Scientist: How does a small protein grip a surface where greasy side chains lie among charged ones, covering the former without stranding the latter? Our target is a GTP-binding protein from a Thorarchaeota archaeon, and our binder has 63 residues.

Target: MDYLAAELYKTIIVGAPSVGKSSLVRRYQTNEFREDHTATVAADLSAIVFNFPEGKVVLTIVDVGGQETFAGLRNRFYEGAHHLIMVYDMTNKETFKRITPLYEALTEKICIQRDKFLSGSLVANKADLKNEAVISEQEGHSLANLLQLEYFETSARTGYNVSEMFLHAAAESRRVRHAAKV

Starting binder: MIFEASKNGVTLRVDLEAFIDGDPDAFEILEYTEDPDPVIAELMKPFFDAVKKYLEEEEEEEQ

The two are predicted to dock like this:
Amino acid sequence: MDYLAAELYKTIIVGAPSVGKSSLVRRYQTNEFREDHTATVAADLSAIVFNFPEGKVVLTIVDVGGQETFAGLRNRFYEGAHHLIMVYDMTNKETFKRITPLYEALTEKICIQRDKFLSGSLVANKADLKNEAVISEQEGHSLANLLQLEYFETSARTGYNVSEMFLHAAAESRRVRHAAKV
Amino acid sequence: MIFEASKNGVTLRVDLEAFIDGDPDAFEILEYTEDPDPVIAELMKPFFDAVKKYLEEEEEEEQ
């Protein structure tokens, strides 16, 4: 019986309501659908298959959104996360203010296990509306540097930087895992 | 608990506890075809259903 080498990584995507979290996932799926790779969405979960030279990566994306039906289930899904995608709307200051409290709450849960390395991204969505931005690129970069997150400006509407952001999540999760193996 | 499923010549095996704990090696492709990626994606849906059911049952037992 022959095995195909593959790795499975967990990514948490979070942000205040209306920042476009699910729109980012759907936008990526549209691009990948045409290229014979598909993402699967089931309520708060989706999966994307990536093919790196070193092997396959299945990236699971956990959307910790607006449902409170299974509060314990949401906490359970934080454990073992490999990458954190923090999303704000560059035209909405309240969504930006929510980033630090959300980050602190999530990392407290995720970093319980001492041998886990977490990577992450800070995503300023709605870049197609940059003329209406109330959060500057410099403010975004400053927060990303403070929280040790990789900064992206994205637009789910136009597709700008969406594929790059998810590819980074997969590649960084893999890089960090393999650096820890030495 | 092990999730195992097959479709169109692709067989997946996933250790649910290892996945929840963040072990990237929780996942194995035991059998595959020339182009397995679409089938892998299809099989992830029932896998997610199994994960949710497992976590719901775990929560109920703790009540």

Colleague: None of these binders has been made or assayed; structures and outcomes alike are predictions. Each candidate is compared with the template, the best design so far. Substitutions are in the binder, and the residues they touch are the target's.

Scientist: What about Tyr32Met? This loop tyrosine rests against Asp2 and Leu4.

Colleague: It ranks lower. Methionine trades both for Met1, so the ring probably covers the target's N-terminal segment better.

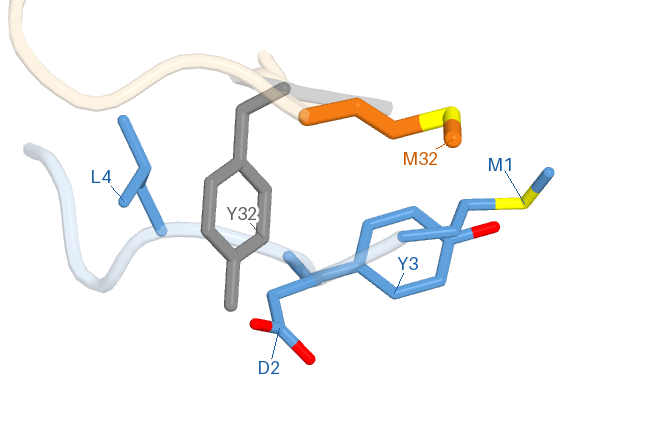
Tyr32Met beside target Met1, Asp2, Tyr3 and Leu4, with the old side chain gray, the new orange and target residues blue. Here and below, any dashes link polar atoms that lie close in one sampled model; the text follows the consensus of the predictions, so the two can differ.

Scientist: And Pro38Phe, in the second helix, where proline grazes target Asp36 and Thr38?

Colleague: That is predicted to be damaging. Phenylalanine reaches His37, but binder Phe48 and Lys52 lose contacts, suggesting that its bulk shifts the helix.

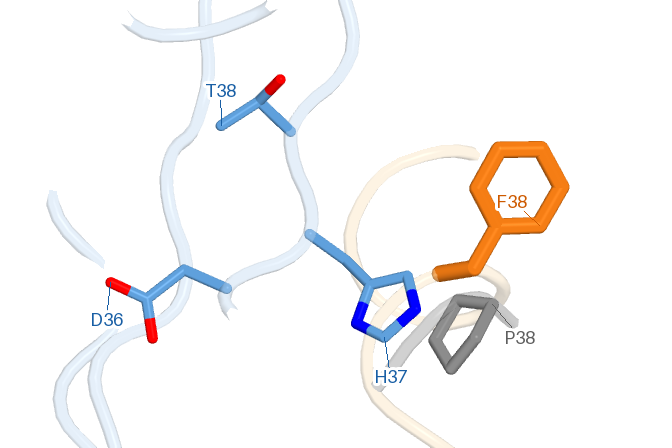
Pro38Phe with target Asp36, His37 and Thr38.

Scientist: Phe19, in the first helix, lies against Leu8, Lys10 and Thr60. What does Phe19Tyr do?

Colleague: It is predicted to be tolerated, leaving the template unchanged. The ring keeps those partners and adds a hydrogen bond to Thr60, perhaps offset by contacts lost at Val58 and Phe77.

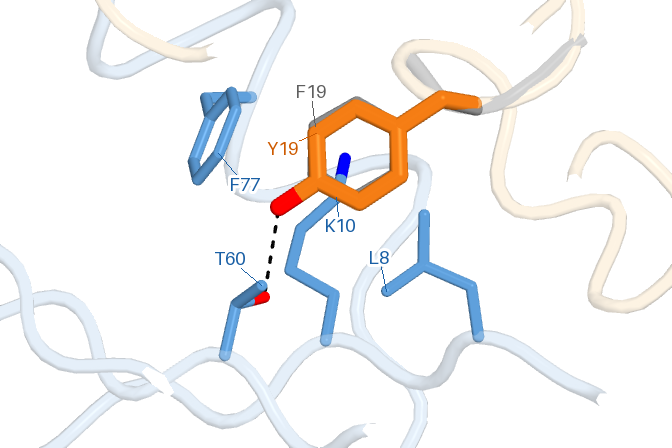
Phe19Tyr with target Leu8, Lys10, Thr60 and Phe77.

Scientist: Consider Ile20Asp + Phe27Met. Ile20 touches Arg76 and has a backbone hydrogen bond to Lys10; Phe27, on the third strand, covers Ala6, Leu8 and Val58.

Colleague: The pair ranks lower. Aspartate forms a salt bridge with Arg76, but the Lys10 bond goes, and methionine misses Ala6. Either substitution could be responsible.

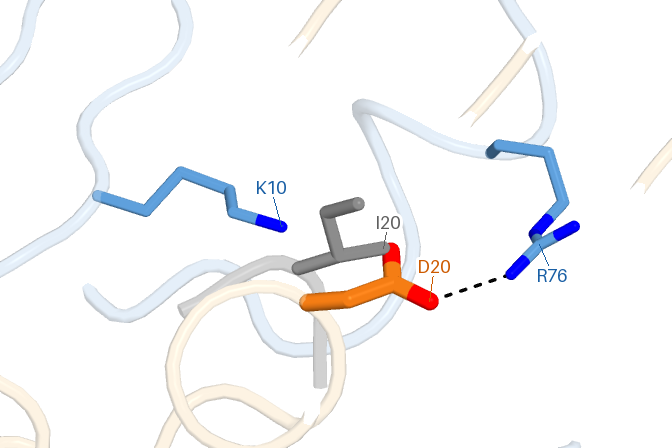
Ile20Asp with target Lys10 and Arg76.

Scientist: Ile40Leu + Lys52Val + Glu56Thr alters the second helix. Ile40 meets Val49 and Lys56, Lys52 meets Leu45, and Glu56 has no lasting partner.

Colleague: Predicted binding diminishes. Leucine only skims Val49, valine Leu73 and Phe77, and threonine Leu73. Firm packing gives way to glancing contacts, a likely cost.

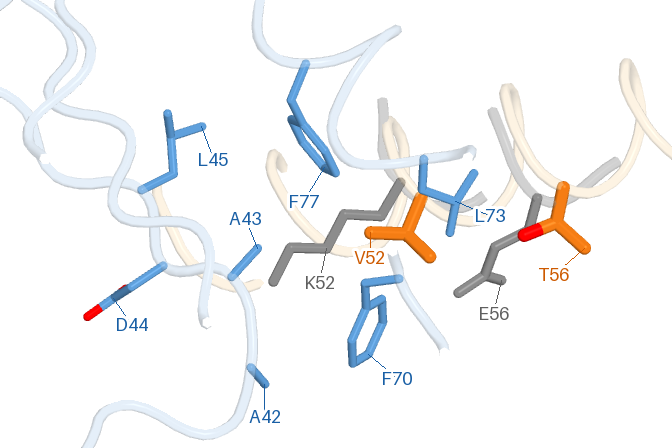
Lys52Val + Glu56Thr near target Leu45, Phe70, Leu73 and Phe77.

Scientist: How about Ile20Asp + Val51Leu + Glu56Trp? Ile20 holds Lys10 and Arg76, Val51 sits against Phe77, and Glu56 is free.

Colleague: This candidate ranks lower. Tryptophan finds Leu73 and aspartate again pairs with Arg76, but leucine leaves Phe77 and the Lys10 bond disappears. The gains apparently fail to cover the losses.

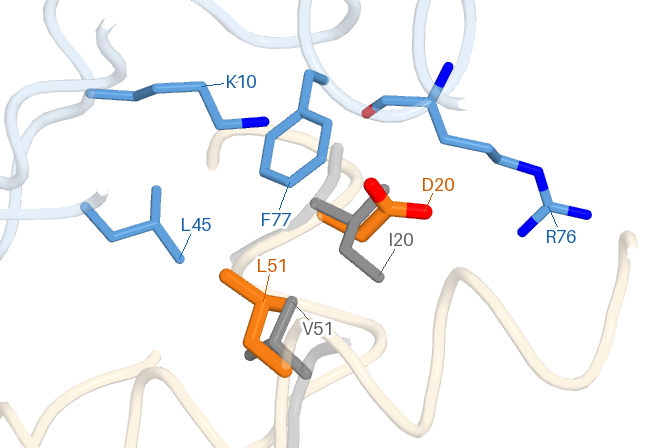
Ile20Asp + Val51Leu with target Lys10, Leu45, Arg76 and Phe77.

Scientist: Take Glu28Asp + Asp37Arg + Glu56Arg. Glu28 brushes Tyr3 and Glu56 is unengaged. Asp37, early in the second helix, touches Val49, hydrogen-bonds to Asn51 and pairs with Lys56.

Colleague: It is predicted to be severely damaging. Arg37 keeps only Val49, and the other two engage nothing. Reversing the charge beside target Lys56 is the likeliest cause, though it isn't isolated.

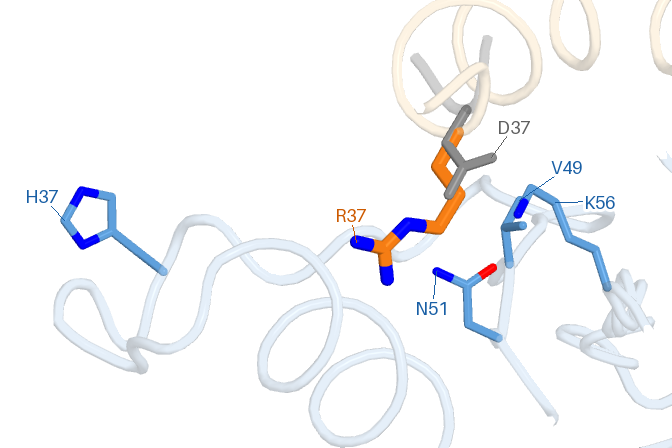
Asp37Arg with target His37, Val49, Asn51 and Lys56.

Scientist: What of Ile29Asp? This strand isoleucine lies against Leu4 and Ala6.

Colleague: It is predicted to diminish binding. Aspartate holds neither, presumably because a carboxylate prefers water to nonpolar neighbors.

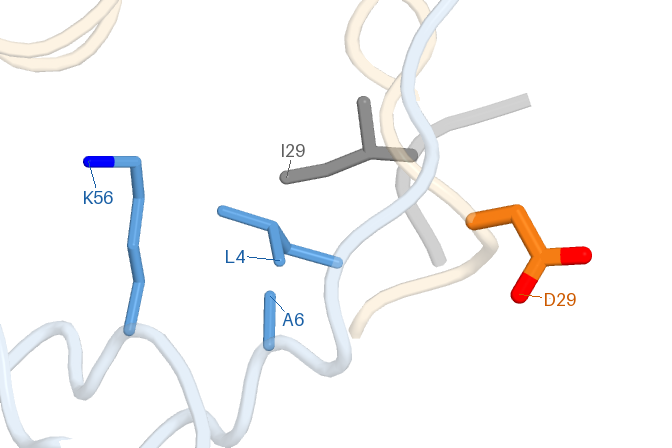
Ile29Asp with target Leu4, Ala6 and Lys56.

Scientist: And Asp25Thr + Leu30Ile + Glu56Met? Loop residue Asp25 pairs with Arg177 but sits near acidic Glu7. Leu30 touches Tyr3, and Glu56 nothing consistently.

Colleague: It ranks about level, so the template stays. Threonine sheds both attraction and repulsion, which may cancel. Isoleucine loosens from Tyr3, while methionine gains Thr69.

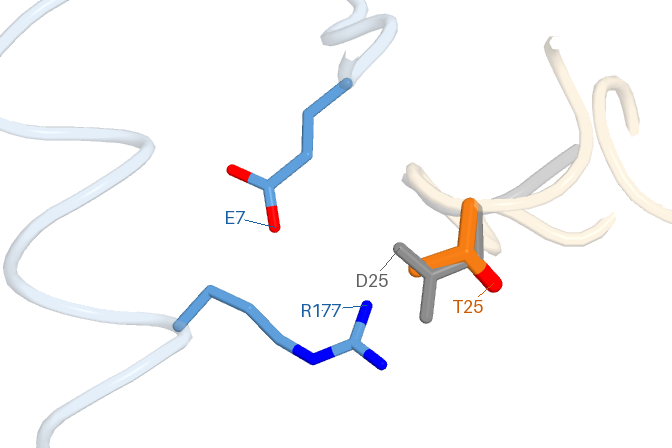
Asp25Thr with target Glu7 and Arg177.

Scientist: Ile40Val removes one carbon from the side chain meeting Val49 and Lys56. Does that matter?

Colleague: It ranks lower. Valine contacts Val58 instead, and packing on Ala6, Leu45 and Thr60 thins elsewhere. Leucine also loosened here, so isoleucine's particular shape seems to fit.

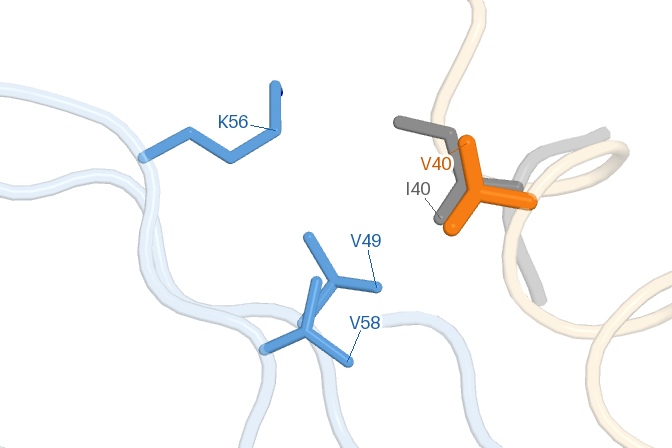
Ile40Val with target Val49, Lys56 and Val58.

Scientist: What about Phe19Leu + Leu30Met + Lys45Leu? Phe19 spans Leu8, Lys10 and Thr60, Leu30 touches Tyr3, and Lys45 touches Thr40.

Colleague: The combination is predicted to be damaging. Leu19 retains only Leu8, Met30 grazes Met1, and Leu45 moves to target Val41. Since tyrosine is tolerated at 19, losing the ring is a plausible contributor.

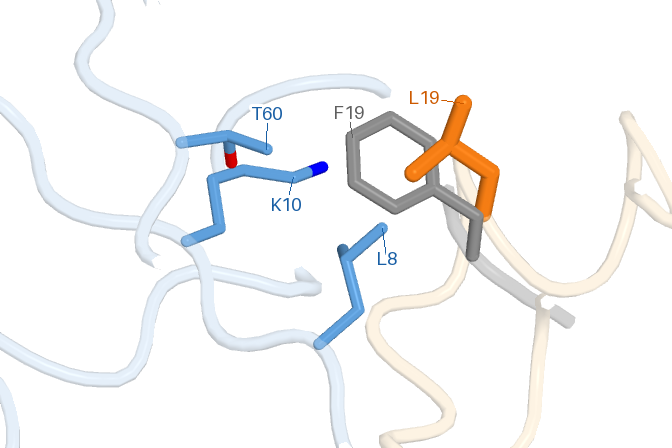
Phe19Leu with target Leu8, Lys10 and Thr60.

Scientist: And Ala41Val, in the second helix? Alanine touches Thr38, and its backbone hydrogen-bonds to Thr40.

Colleague: This is predicted to be advantageous and becomes the template. Valine gives up those contacts and lightly meets Phe33, Ala47 and Val49. It may suit that nonpolar patch, although such faint contacts explain little.

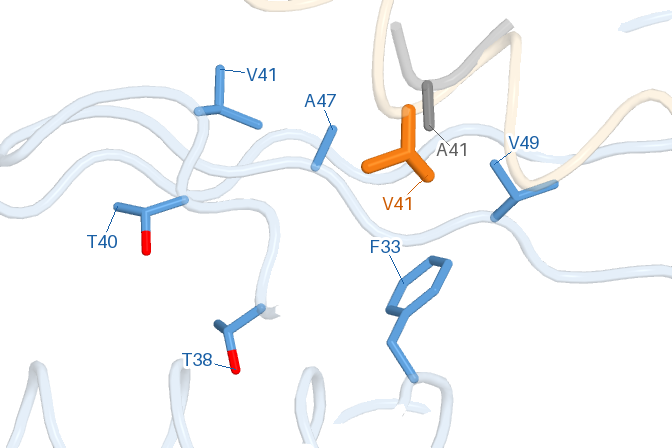
Ala41Val with target Phe33, Thr38, Thr40, Ala47 and Val49.

Scientist: Consider Glu17Thr + Val41Glu + Met44Ile. Glu17 skims Arg76, Val41 borders that patch, and Met44 lies against Ala47 and Val58.

Colleague: It ranks lower. Threonine engages nothing, and isoleucine leaves Val58 for Leu45, Ser46 and Ala47. Glutamate brings charge beside Ala47, Ile48 and Val49, probably a poor match.

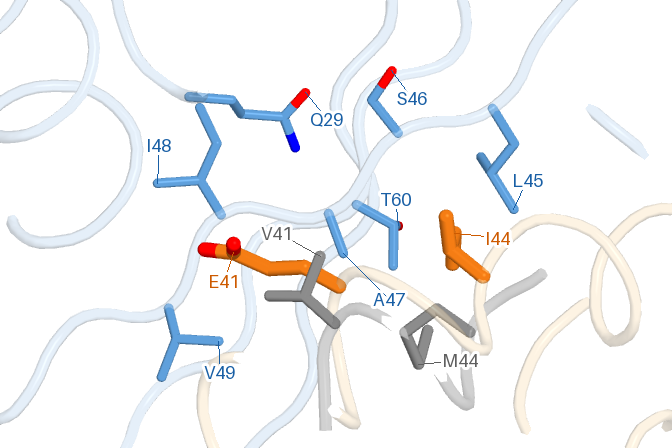
Met44Ile + Val41Glu near target Leu45, Ser46, Ala47, Ile48 and Val49.

Scientist: How does Val14Ala + Pro36Leu + Phe48Leu fare? Val14 brushes Leu8, and Pro36 brushes Leu4 and Lys56. Phe48, in the second helix, covers target Val41, Leu45, Ser46, Ala47 and Thr60.

Colleague: Predicted binding falls sharply. Alanine loses touch and Leu36 settles against Lys56, while Leu48 keeps only target Val41. Losing the ring's broad coverage is the leading suspect.

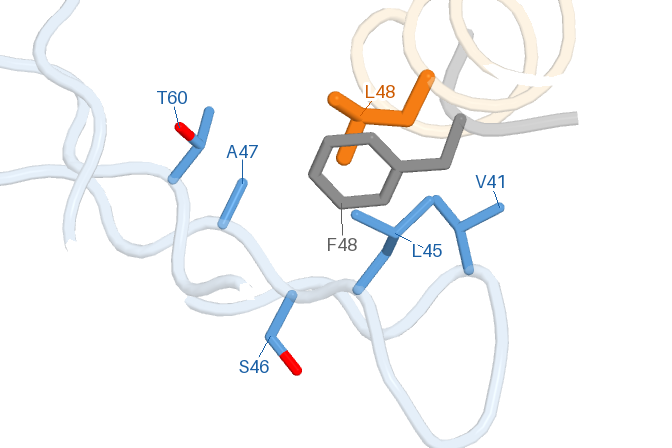
Phe48Leu with target Val41, Leu45, Ser46, Ala47 and Thr60.

Scientist: Take Asp21Arg + Phe27Leu + Glu60Lys. In this template, Asp21 pairs with Arg76 and has a backbone hydrogen bond to Lys116. Phe27 covers Ala6, Leu8 and Val58; Glu60 is free.

Colleague: It ranks higher and is carried forward. Arginine drops both bonds and grazes Glu79 and Gly80, leucine keeps Leu8 and Val58, and lysine stays free. Positive charge near Glu79 might help, but the contacts don't account for the gain.

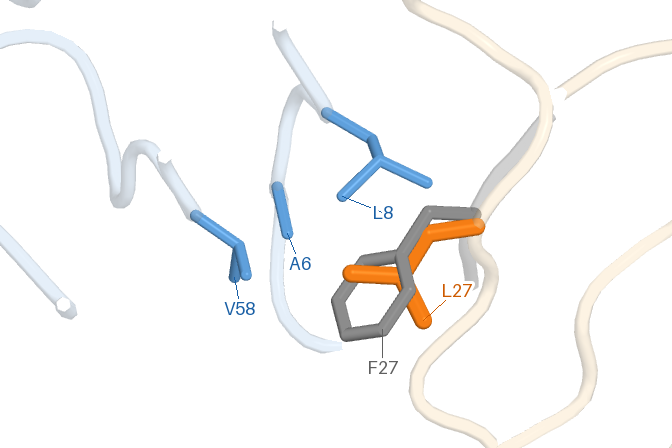
Phe27Leu with target Ala6, Leu8 and Val58.

Scientist: What about Pro38Glu + Glu62Ala? Neither old residue now has a lasting target contact.

Colleague: The pair is predicted to boost binding and becomes the template. Glutamate brushes Phe33 and His37, while alanine touches nothing. Acidic residues often suit the start of a helix, but the cause remains unclear.

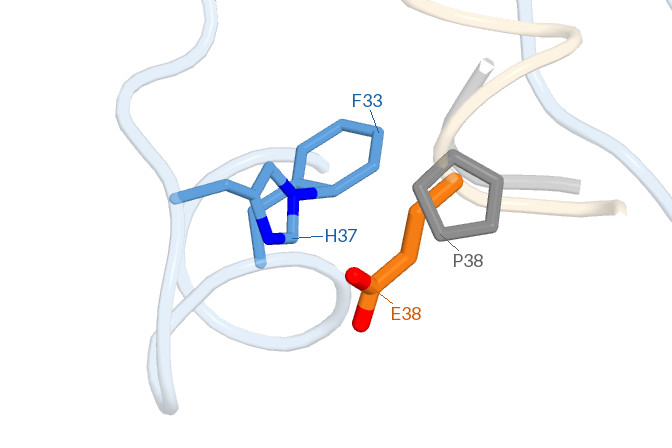
Pro38Glu with target Phe33 and His37.

Scientist: And Leu27Phe + Glu56Lys + Glu58Val? Leu27 meets Leu8 and Val58, Glu56 skims Phe70 and Leu73, and Glu58 pairs with Arg76.

Colleague: It ranks far lower. Phenylalanine regains Ala6, but lysine engages nothing and valine only grazes Arg76. Earlier templates accommodate Phe27, so suspicion falls on removing the acids, especially the salt bridge.

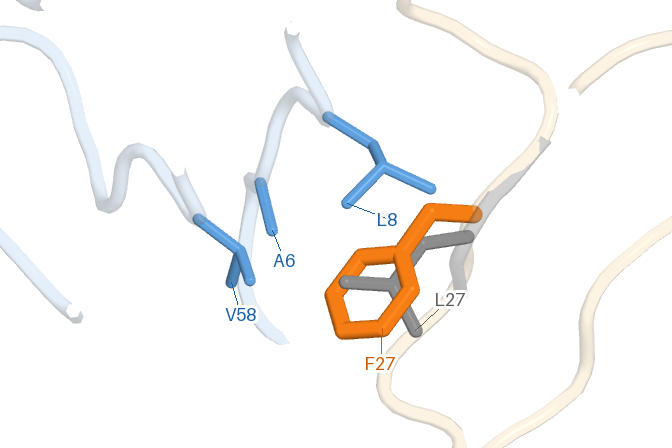
Leu27Phe with target Ala6, Leu8 and Val58.

Scientist: Which design comes out best?

Colleague: The one carrying Asp21Arg + Phe27Leu + Pro38Glu + Ala41Val + Glu60Lys + Glu62Ala. It ranks far above the start, with a confidently predicted interface.

Final binder: MIFEASKNGVTLRVDLEAFIRGDPDALEILEYTEDPDEVIVELMKPFFDAVKKYLEEEEKEAQ

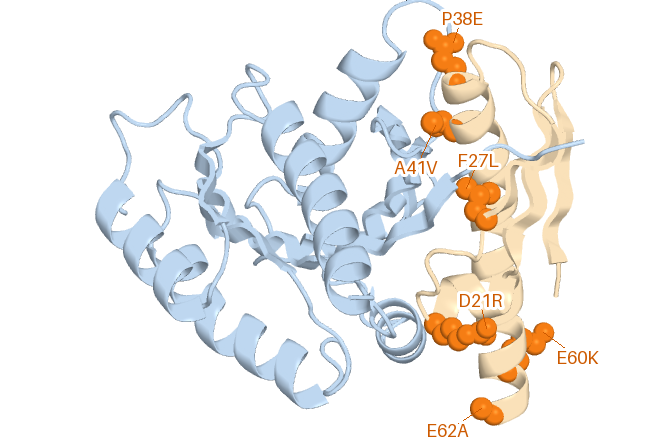
The final complex, with the target pale blue, the binder pale orange and side chains that differ from the start as orange spheres.

Scientist: So what does this target want?

Colleague: The predictions favor nonpolar coverage of its strands. That means aromatic rings at binder 19, over Leu8, Lys10 and Thr60, and at 48, over Leu45 through Ala47. Isoleucine suits 29, against Leu4 and Ala6, and 40, against Val49 and Lys56. Binder Tyr32 covers the N-terminal segment, Val41 meets Phe33, Leu27 and Met44 share Val58, and Leu55 lies against Leu73, Arg76 and Phe77.

They also favor acids at binder 37 and 58, facing Lys56 and Arg76, and keeping the backbone bond from binder 20 to Lys10. They disfavor charge at 29, phenylalanine at 38 and a shorter side chain at 40. Shrinking the rings, putting an acid at 41 or removing the acids at 37 and 58 also looks costly, though that evidence comes only from combined substitutions.